# Nanobody variants against a XerD-like recombinase domain

The target is the Tyr recombinase domain of the XerD-like tyrosine recombinase from Streptococcus mitis.

Target sequence: AEKKAEKPEILDLDSFWQGSDFPEGRLLALLILEMGLLPSEILALKVADINLDFQVLRIQKASQQRIVTIPTSLLSELEPLMGQTYLFERTGKAYSRQWAFRQLEAFVKEKGFPALSAQALREQFILRQIENKVDLYEIAKKSGLKTVLTLEKYR

Starting nanobody, numbered sequentially along the chain: QLQLVESGGGLVQAGGSMRLSCAASGFSEIHQGGWHRQAPGKQRELVAKIAFGYTDYDDSVKGRFTISRDNTKNTVYLQMNSLKVEDTAVYYCAAKVRIRGVEEDYWGQGTQVTVSS

Structure prediction before any mutation:
């Protein structure tokens, strides 16, 4: 008999807010989980596009942009980095995607989720938005998705 | 030279309207714009602020004042309606800018707004 695809479940990730030997991976994971950002977007993010006073940040993508609300819980995580050019940088230069994935992998393994990818974390963001009754159109906007069609499978 | 210049202040009767302007010269980009005011014998207080199209207001002016920004002219405005004697103050334009990753605050010299009964 053919096995049906299993719906993803919402994970208990509260331990992510505790301290870590991999602080960069932790912040990457939290930004994906709490804001639905892609690793490529996070690595390109300049602090000039973050306004902590209004709790918003601007994601620029080719000829378009979106404004994403920053959860209050992340303000203290971001404040120490606001003197830089990029949110994740070495000497003014943004880190690579490969570096980010290694940091993320190390962090989630530390927390007991060795198979939890960036894609799976973004899925957790979407699932939590749906659980909180957020409109699918709004979830698509936050996530930078052009349509709600990719979100239909999570209903 | 980095400079903020306020204009538009003066004398107005209670219930009247007035529009303040703040022209920014020498700035390539303003991270956040704002208006503050200082009444005689009081501390300077935030009136309104604007960034990325978002606005926020002190409770005492909500519904009466509107902050806006014209990015093409690098100018921040404060439209003040239904003015009260309690709005009498020197109004200061403020700008937060980021230069090489450092956020700095700049202030204008102020413009007097006097509301008579």
């Amino acid at each position: 008999a053919e096995k049906k695809a299993e719906k993803p479940e919402i994970l208990d990730l509260d331990s992510f807010w505790q301290g870590s030997d991999f602080p960069e991976g932790r912040l990457l994971a939290l930004l994906i989980l709490e804001m639905g950002l892609l690793p490529s977007e996070i690595l390109a993010l300049k602090v000039a596009d973050i306004n902590l006073d209004f709790q918003v940040l601007r994601i620029q993508k080719a000829s378009q942009q979106r404004i994403v609300t920053i959860p209050t819980s992340l303000l203290s995580e971001l404040e120490p980095l606001m003197g830089q050019t990029y949110l994740f940088e070495r000497t003014g230069k943004a880190y690579s995607r490969q570096w980010a994935f290694r940091q993320l992998e190390a962090f989630v393994k530390e927390k007991g989720f060795p198979a939890l990818s960036a894609q799976a974390l973004r899925e957790q963001f979407i699932l939590r938005q749906i659980e909180n009754k957020v409109d699918l159109y709004e979830i698509a906007k936050k996530s930078g998705l052009k349509t709600v069609l990719t979100l239909e499978k999570y209903r | 030279q980095l400079q903020l210049v306020e204009s538009g202040g003066g004398l107005v009767q209670a219930g009247g309207s007035m529009r303040l302007s703040c022209a920014a010269s020498g700035f390539s980009e303003i991270h956040q714009g704002g208006w503050h005011r200082q009444a005689p014998g009081k501390q300077r207080e935030l009136v309104a602020k604007i960034a990325f199209g978002y606005t926020d207001y002190d409770d005492s002016v909500k519904g009466r004042f509107t902050i806006s920004r014209d990015n093409t002219k690098n100018t921040v405005y404060l439209q003040m309606n239904s003015l009260k004697v309690e709005d009498t103050a020197v109004y200061y334009c403020a700008a937060k800018v980021r230069i090489r990753g450092v956020e700095e605050d700049y202030w204008g010299q102020g413009t007097q707004v006097t509301v008579s009964s």

Every structure and binding outcome here is computed rather than measured.

## Round 1: D56Y

With D56Y, predicted target engagement is comparable to that of the starting design. Binder position 56, in CDR2, rests against target F54 as either aspartate or tyrosine. The aromatic ring finds no additional partner, and the starting design remains the parent, the best design so far.

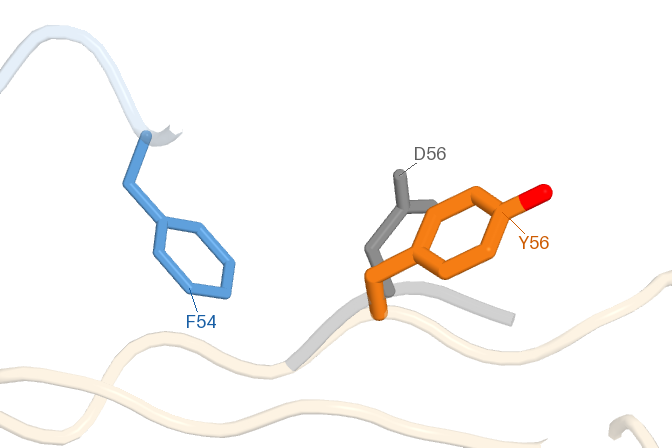
D56Y beside target F54, with the old side chain in gray, the new one in orange and the target in blue. Only one of the repeated predictions is pictured each time, with dashes for its possible hydrogen bonds; the discussion ignores those that don't recur across predictions.

## Round 2: Y54I+R98F

Should Y54I+R98F be made, recognition of the target is predicted to improve greatly. In CDR2, binder I54 keeps the tyrosine's contacts with target F54 and V56, though not with target I67. In CDR3, binder F98 lies against target V47 and A48 as the arginine did, giving up a hydrogen bond to the target M82 backbone. Binder F52 also gains contact with target I50.

Both new side chains are nonpolar and face nonpolar partners, which may explain the gain, but this round cannot divide the credit. The double variant becomes the parent.

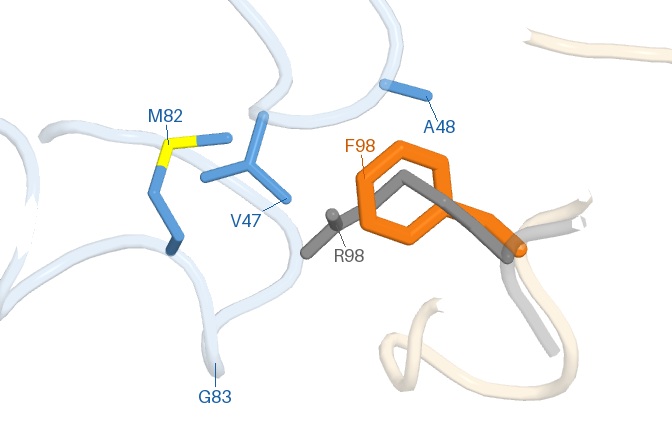
R98F with target V47, A48, M82 and G83.

## Round 3: E29D+T55I

According to the prediction, the E29D+T55I variant binds slightly worse than the parent. In CDR1, binder E29 forms a salt bridge with target R58, whereas the shorter aspartate holds no steady contact. Binder position 55, in CDR2, only grazes target F54 before and after, and binder F98 picks up target M82. The lost salt bridge is a plausible cost, though neither substitution is tested alone. The parent stays.

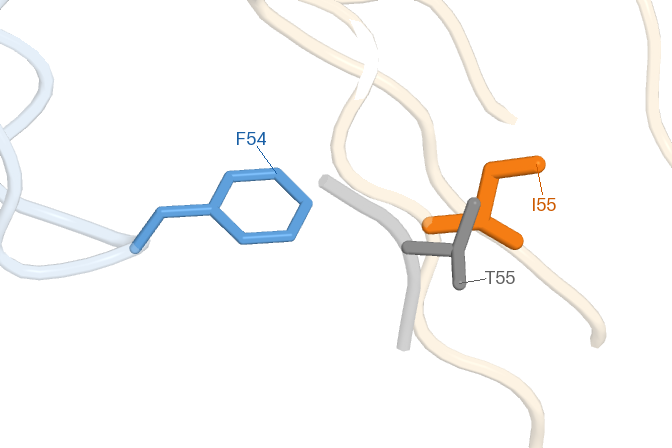
T55I beside target F54.

## Round 4: E103F

The E103F variant is expected to associate with the target more readily than the parent. Binder E103, in CDR3, has no lasting partner, but phenylalanine reaches target V47 and M82. Binder H31 also gains a hydrogen bond to target N51. The likely benefit is that a ring now covers hydrophobic surface that a carboxylate suits poorly. E103F is carried forward.

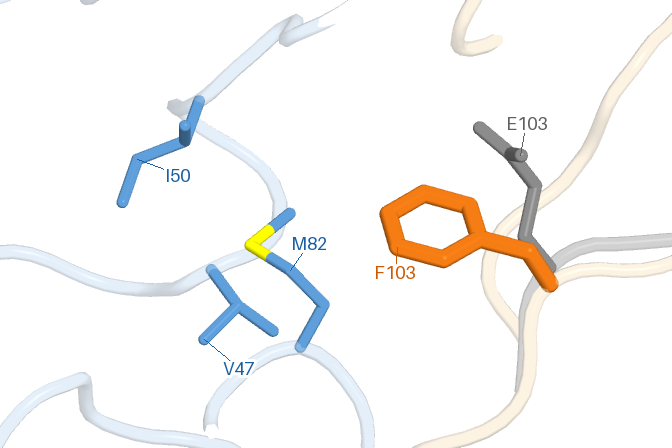
E103F with target V47, I50 and M82.

## Round 5: I54F

I54F is predicted to impair binding severely. Binder I54 sits against target F54 and V56, and with phenylalanine in its place the nanobody cannot be positioned with confidence. There are thus no reliable new contacts to read, but a rigid ring may fit this spot less well than an aliphatic chain. The parent keeps isoleucine.

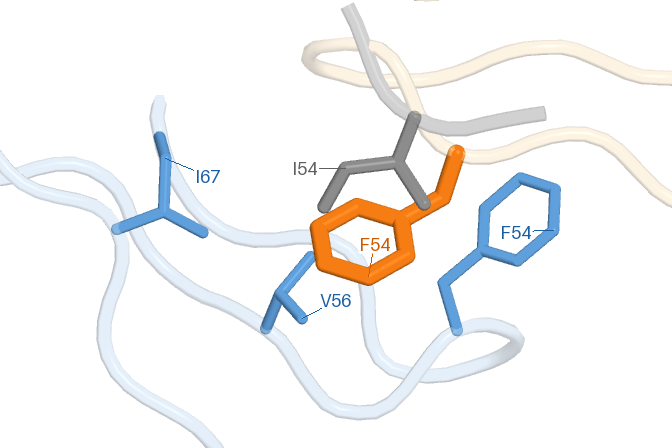
Binder substitution I54F with target F54, V56 and I67.

## Round 6: F52W

In a word, the predicted effect of F52W is neutral. Binder F52, in CDR2, spreads across target D49, I50, N51, V56, R58 and I67. Tryptophan keeps all of these and adds target L57, while binder H31 stops packing against target A48. The site seems to accept either aromatic side chain without rewarding the larger one, so F52 stays.

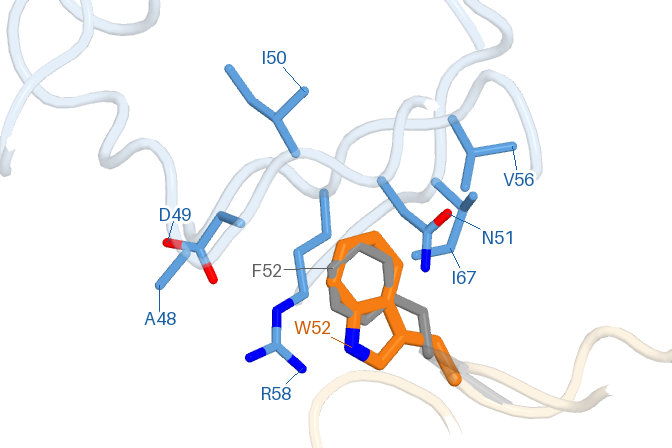
F52W among target D49, I50, N51, V56, R58 and I67.

## Round 7: F52N+T55I

With F52N+T55I, predicted target engagement is sharply reduced relative to the parent. The broad contact made by binder F52 gives way to a complex with no dependable arrangement. T55I also appears in round 3, where the loss is only slight, so suspicion falls on replacing the ring with a small polar amide, although the pair does not prove it. Neither substitution is kept.

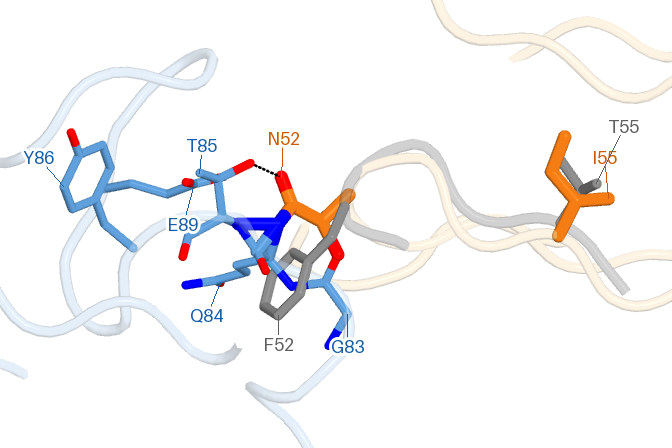
F52N+T55I, with the old binder laid onto the new pose near target G83, Q84, T85, Y86 and E89.

## Round 8: H31N

If H31N is made, recognition of the target is expected to improve slightly. In CDR1, binder N31 preserves the histidine's hydrogen bonds to target N51 and to the backbone of target A48 and I50. The ring's packing against target A48 and N51 disappears, and binder A51 now touches target N51. Perhaps the compact amide supplies the same polar bonds while leaving its neighbours more room. This variant is the new parent.

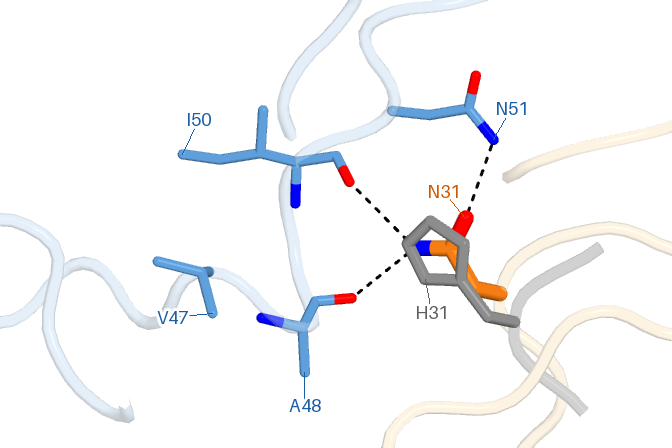
H31N with target V47, A48, I50 and N51.

## Round 9: A51Q

The prediction has the A51Q variant binding far worse than the parent. Binder A51, in CDR2, nestles against target N51 and F54. Glutamine still touches target F54 and makes a hydrogen bond to target N51. However, binder N31 loses its bonds to target N51 and the target I50 backbone, and the salt bridge from binder E29 to target R58 breaks. The longer side chain appears to win one bond by disrupting an existing network. Alanine is retained.

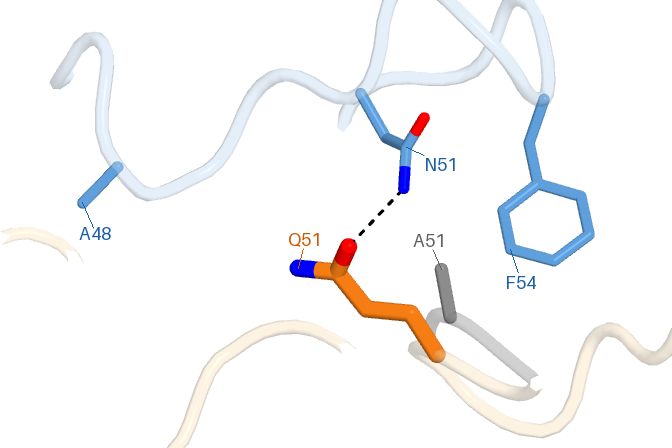
A51Q with target A48, N51 and F54.

## Round 10: N31H+D56A

The N31H+D56A variant is modelled as associating about as readily as the parent. Binder H31 keeps the same hydrogen bonds and again leans on target A48 and N51, while binder A51 loses touch with target N51. Binder A56 contacts target F54 as aspartate does. The result fits a preference at position 31 that is small at most, and the parent is unchanged.

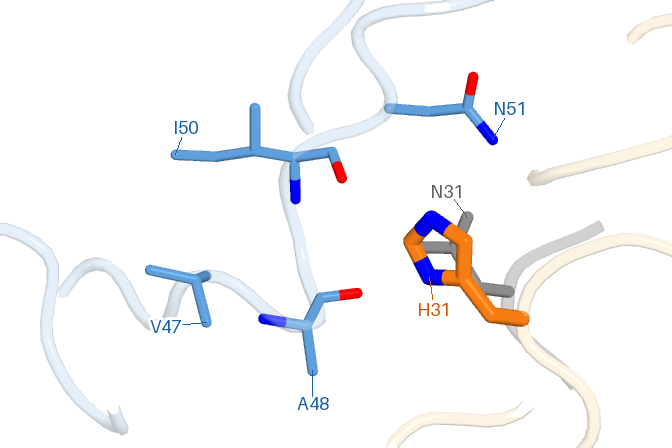
N31H with target V47, A48, I50 and N51.

## Round 11: A51L

A51L is expected to impair binding greatly. Binder A51 fits against target N51 and F54, but the leucine variant yields no trustworthy placement on the target. Since polar glutamine and nonpolar leucine both fare badly here, size is the likelier problem than polarity. The parent keeps A51.

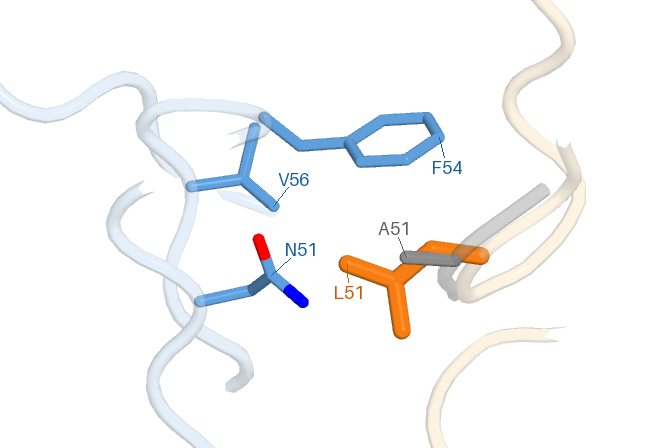
A51L with target N51, F54 and V56.

## Round 12: D56K

Summed up in a word, the prediction for D56K is neutral. Lysine lies against target F54 just as aspartate does. Binder N31 gains packing with target N51, and binder F103 with target V47. In exchange, binder A51 and F52 lose target N51 and I67 respectively, and binder E29 loses its salt bridge to target R58.

Charge at position 56 seems to matter little, and that salt bridge may be dispensable, which tempers our reading of round 3. D56K is not kept.

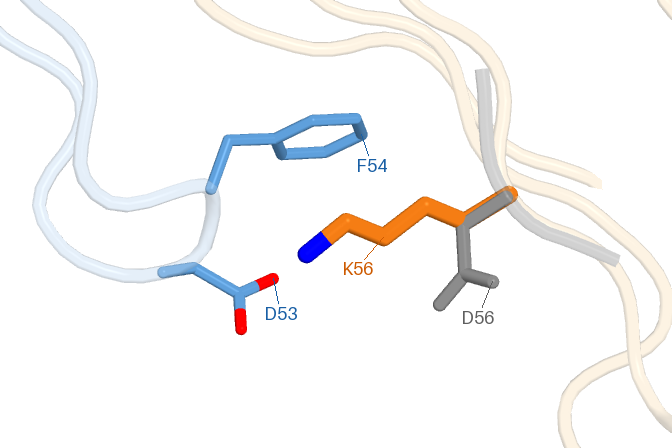
D56K with target D53 and F54.

## Round 13: N31H+F98R

With N31H+F98R, computed target engagement is slightly reduced relative to the parent. Binder H31 retains the hydrogen bonds and adds packing on target A48. Binder R98 leaves target V47 and A48 and bonds to the target Q84 backbone. Binder Q32 and K49 gain packing with target D53, and binder F103 with target V47, while the losses seen in round 12 recur.

Reversing H31N could by itself account for so small a decline. This hints that Y54I matters more than R98F in round 2, although the surrounding sequence differs. The parent stands.

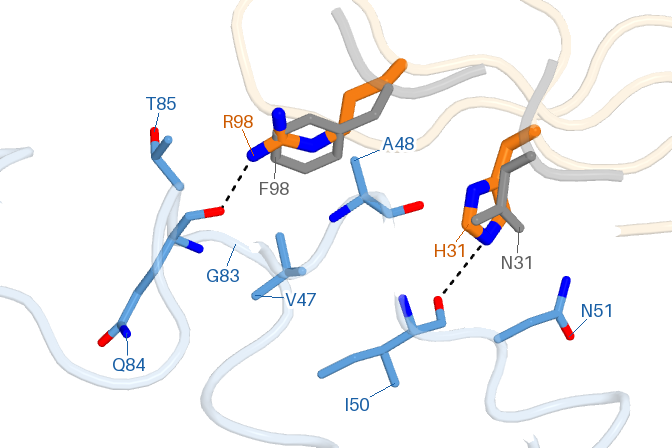
N31H+F98R with target V47, A48, I50, N51, G83, Q84 and T85.

## Round 14: F103Y

Should F103Y be made, recognition of the target is predicted to deteriorate. Tyrosine keeps the contact with target M82 and adds hydrogen bonds to the backbone of target V47 and I50. Yet binder F52 loses target I67, and binder F98 loses target A48. Accommodating the hydroxyl may shift the other rings, and its new bonds may not repay the cost of removing it from water. F103 stays.

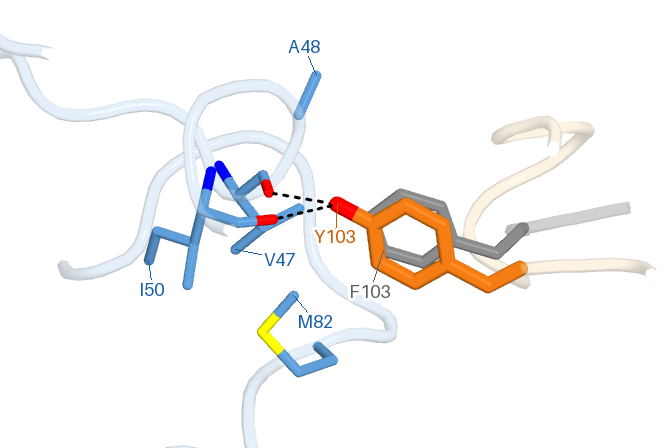
F103Y with target V47, A48, I50 and M82.

## Round 15: I54M+G101N

According to the prediction, the I54M+G101N variant binds about as well as the parent. Binder I54 touches target F54 and I67 in this parent, whereas methionine touches target F54 and V56. In CDR3, binder G101 only brushes target G83 and Q84, while asparagine settles against both and hydrogen-bonds to the backbone and side chain of target T85.

Binder K49 and F103 gain packing with target D53 and V47 respectively, but binder F52 loses target V56 and I67. Gains and losses may cancel, and the parent is retained.

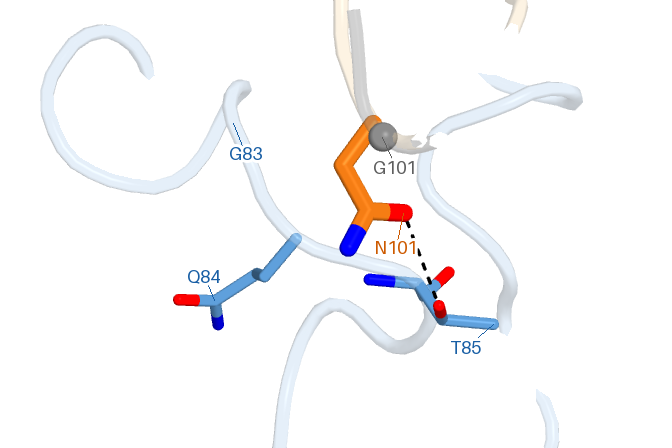
G101N with target G83, Q84 and T85.

## What this target wants from a binder

The best design of the series carries H31N+Y54I+R98F+E103F. It is predicted to bind far better than the starting nanobody, with a confidently modelled interface.

Final sequence: QLQLVESGGGLVQAGGSMRLSCAASGFSEINQGGWHRQAPGKQRELVAKIAFGITDYDDSVKGRFTISRDNTKNTVYLQMNSLKVEDTAVYYCAAKVFIRGVFEDYWGQGTQVTVSS

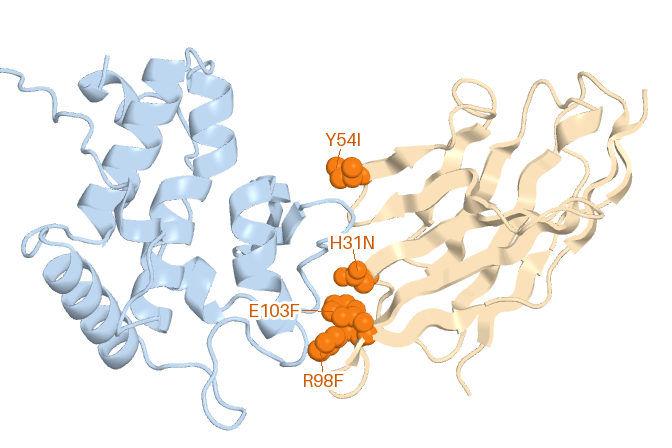
The whole final complex, with the target in pale blue, the binder in pale orange and the side chains that differ from the start as orange spheres.

The predictions favor nonpolar coverage of two target patches. Around target F54, V56 and I67, they prefer an aromatic residue at binder position 52, either phenylalanine or tryptophan, and isoleucine at 54, where methionine is tolerated alongside G101N. Over target V47, A48 and M82, they favor phenylalanine at binder position 103 and, less certainly, at 98.

The polar contacts centre on target N51 and the nearby backbone, where asparagine has a slight edge over histidine at binder position 31. Binder Q32 hydrogen-bonds to target N51 and D53, and binder K49 forms a salt bridge with target D53, though neither is varied here. Binder E29 pairs with target R58 to uncertain benefit, and binder position 56 accepts varied sizes and charges.

The predictions argue against enlarging binder A51, placing phenylalanine at 54, adding a hydroxyl at 103 and, probably, removing the ring at 52. On this surface, an extra hydrogen bond brings no predicted gain when it comes with the loss of neighbouring contacts.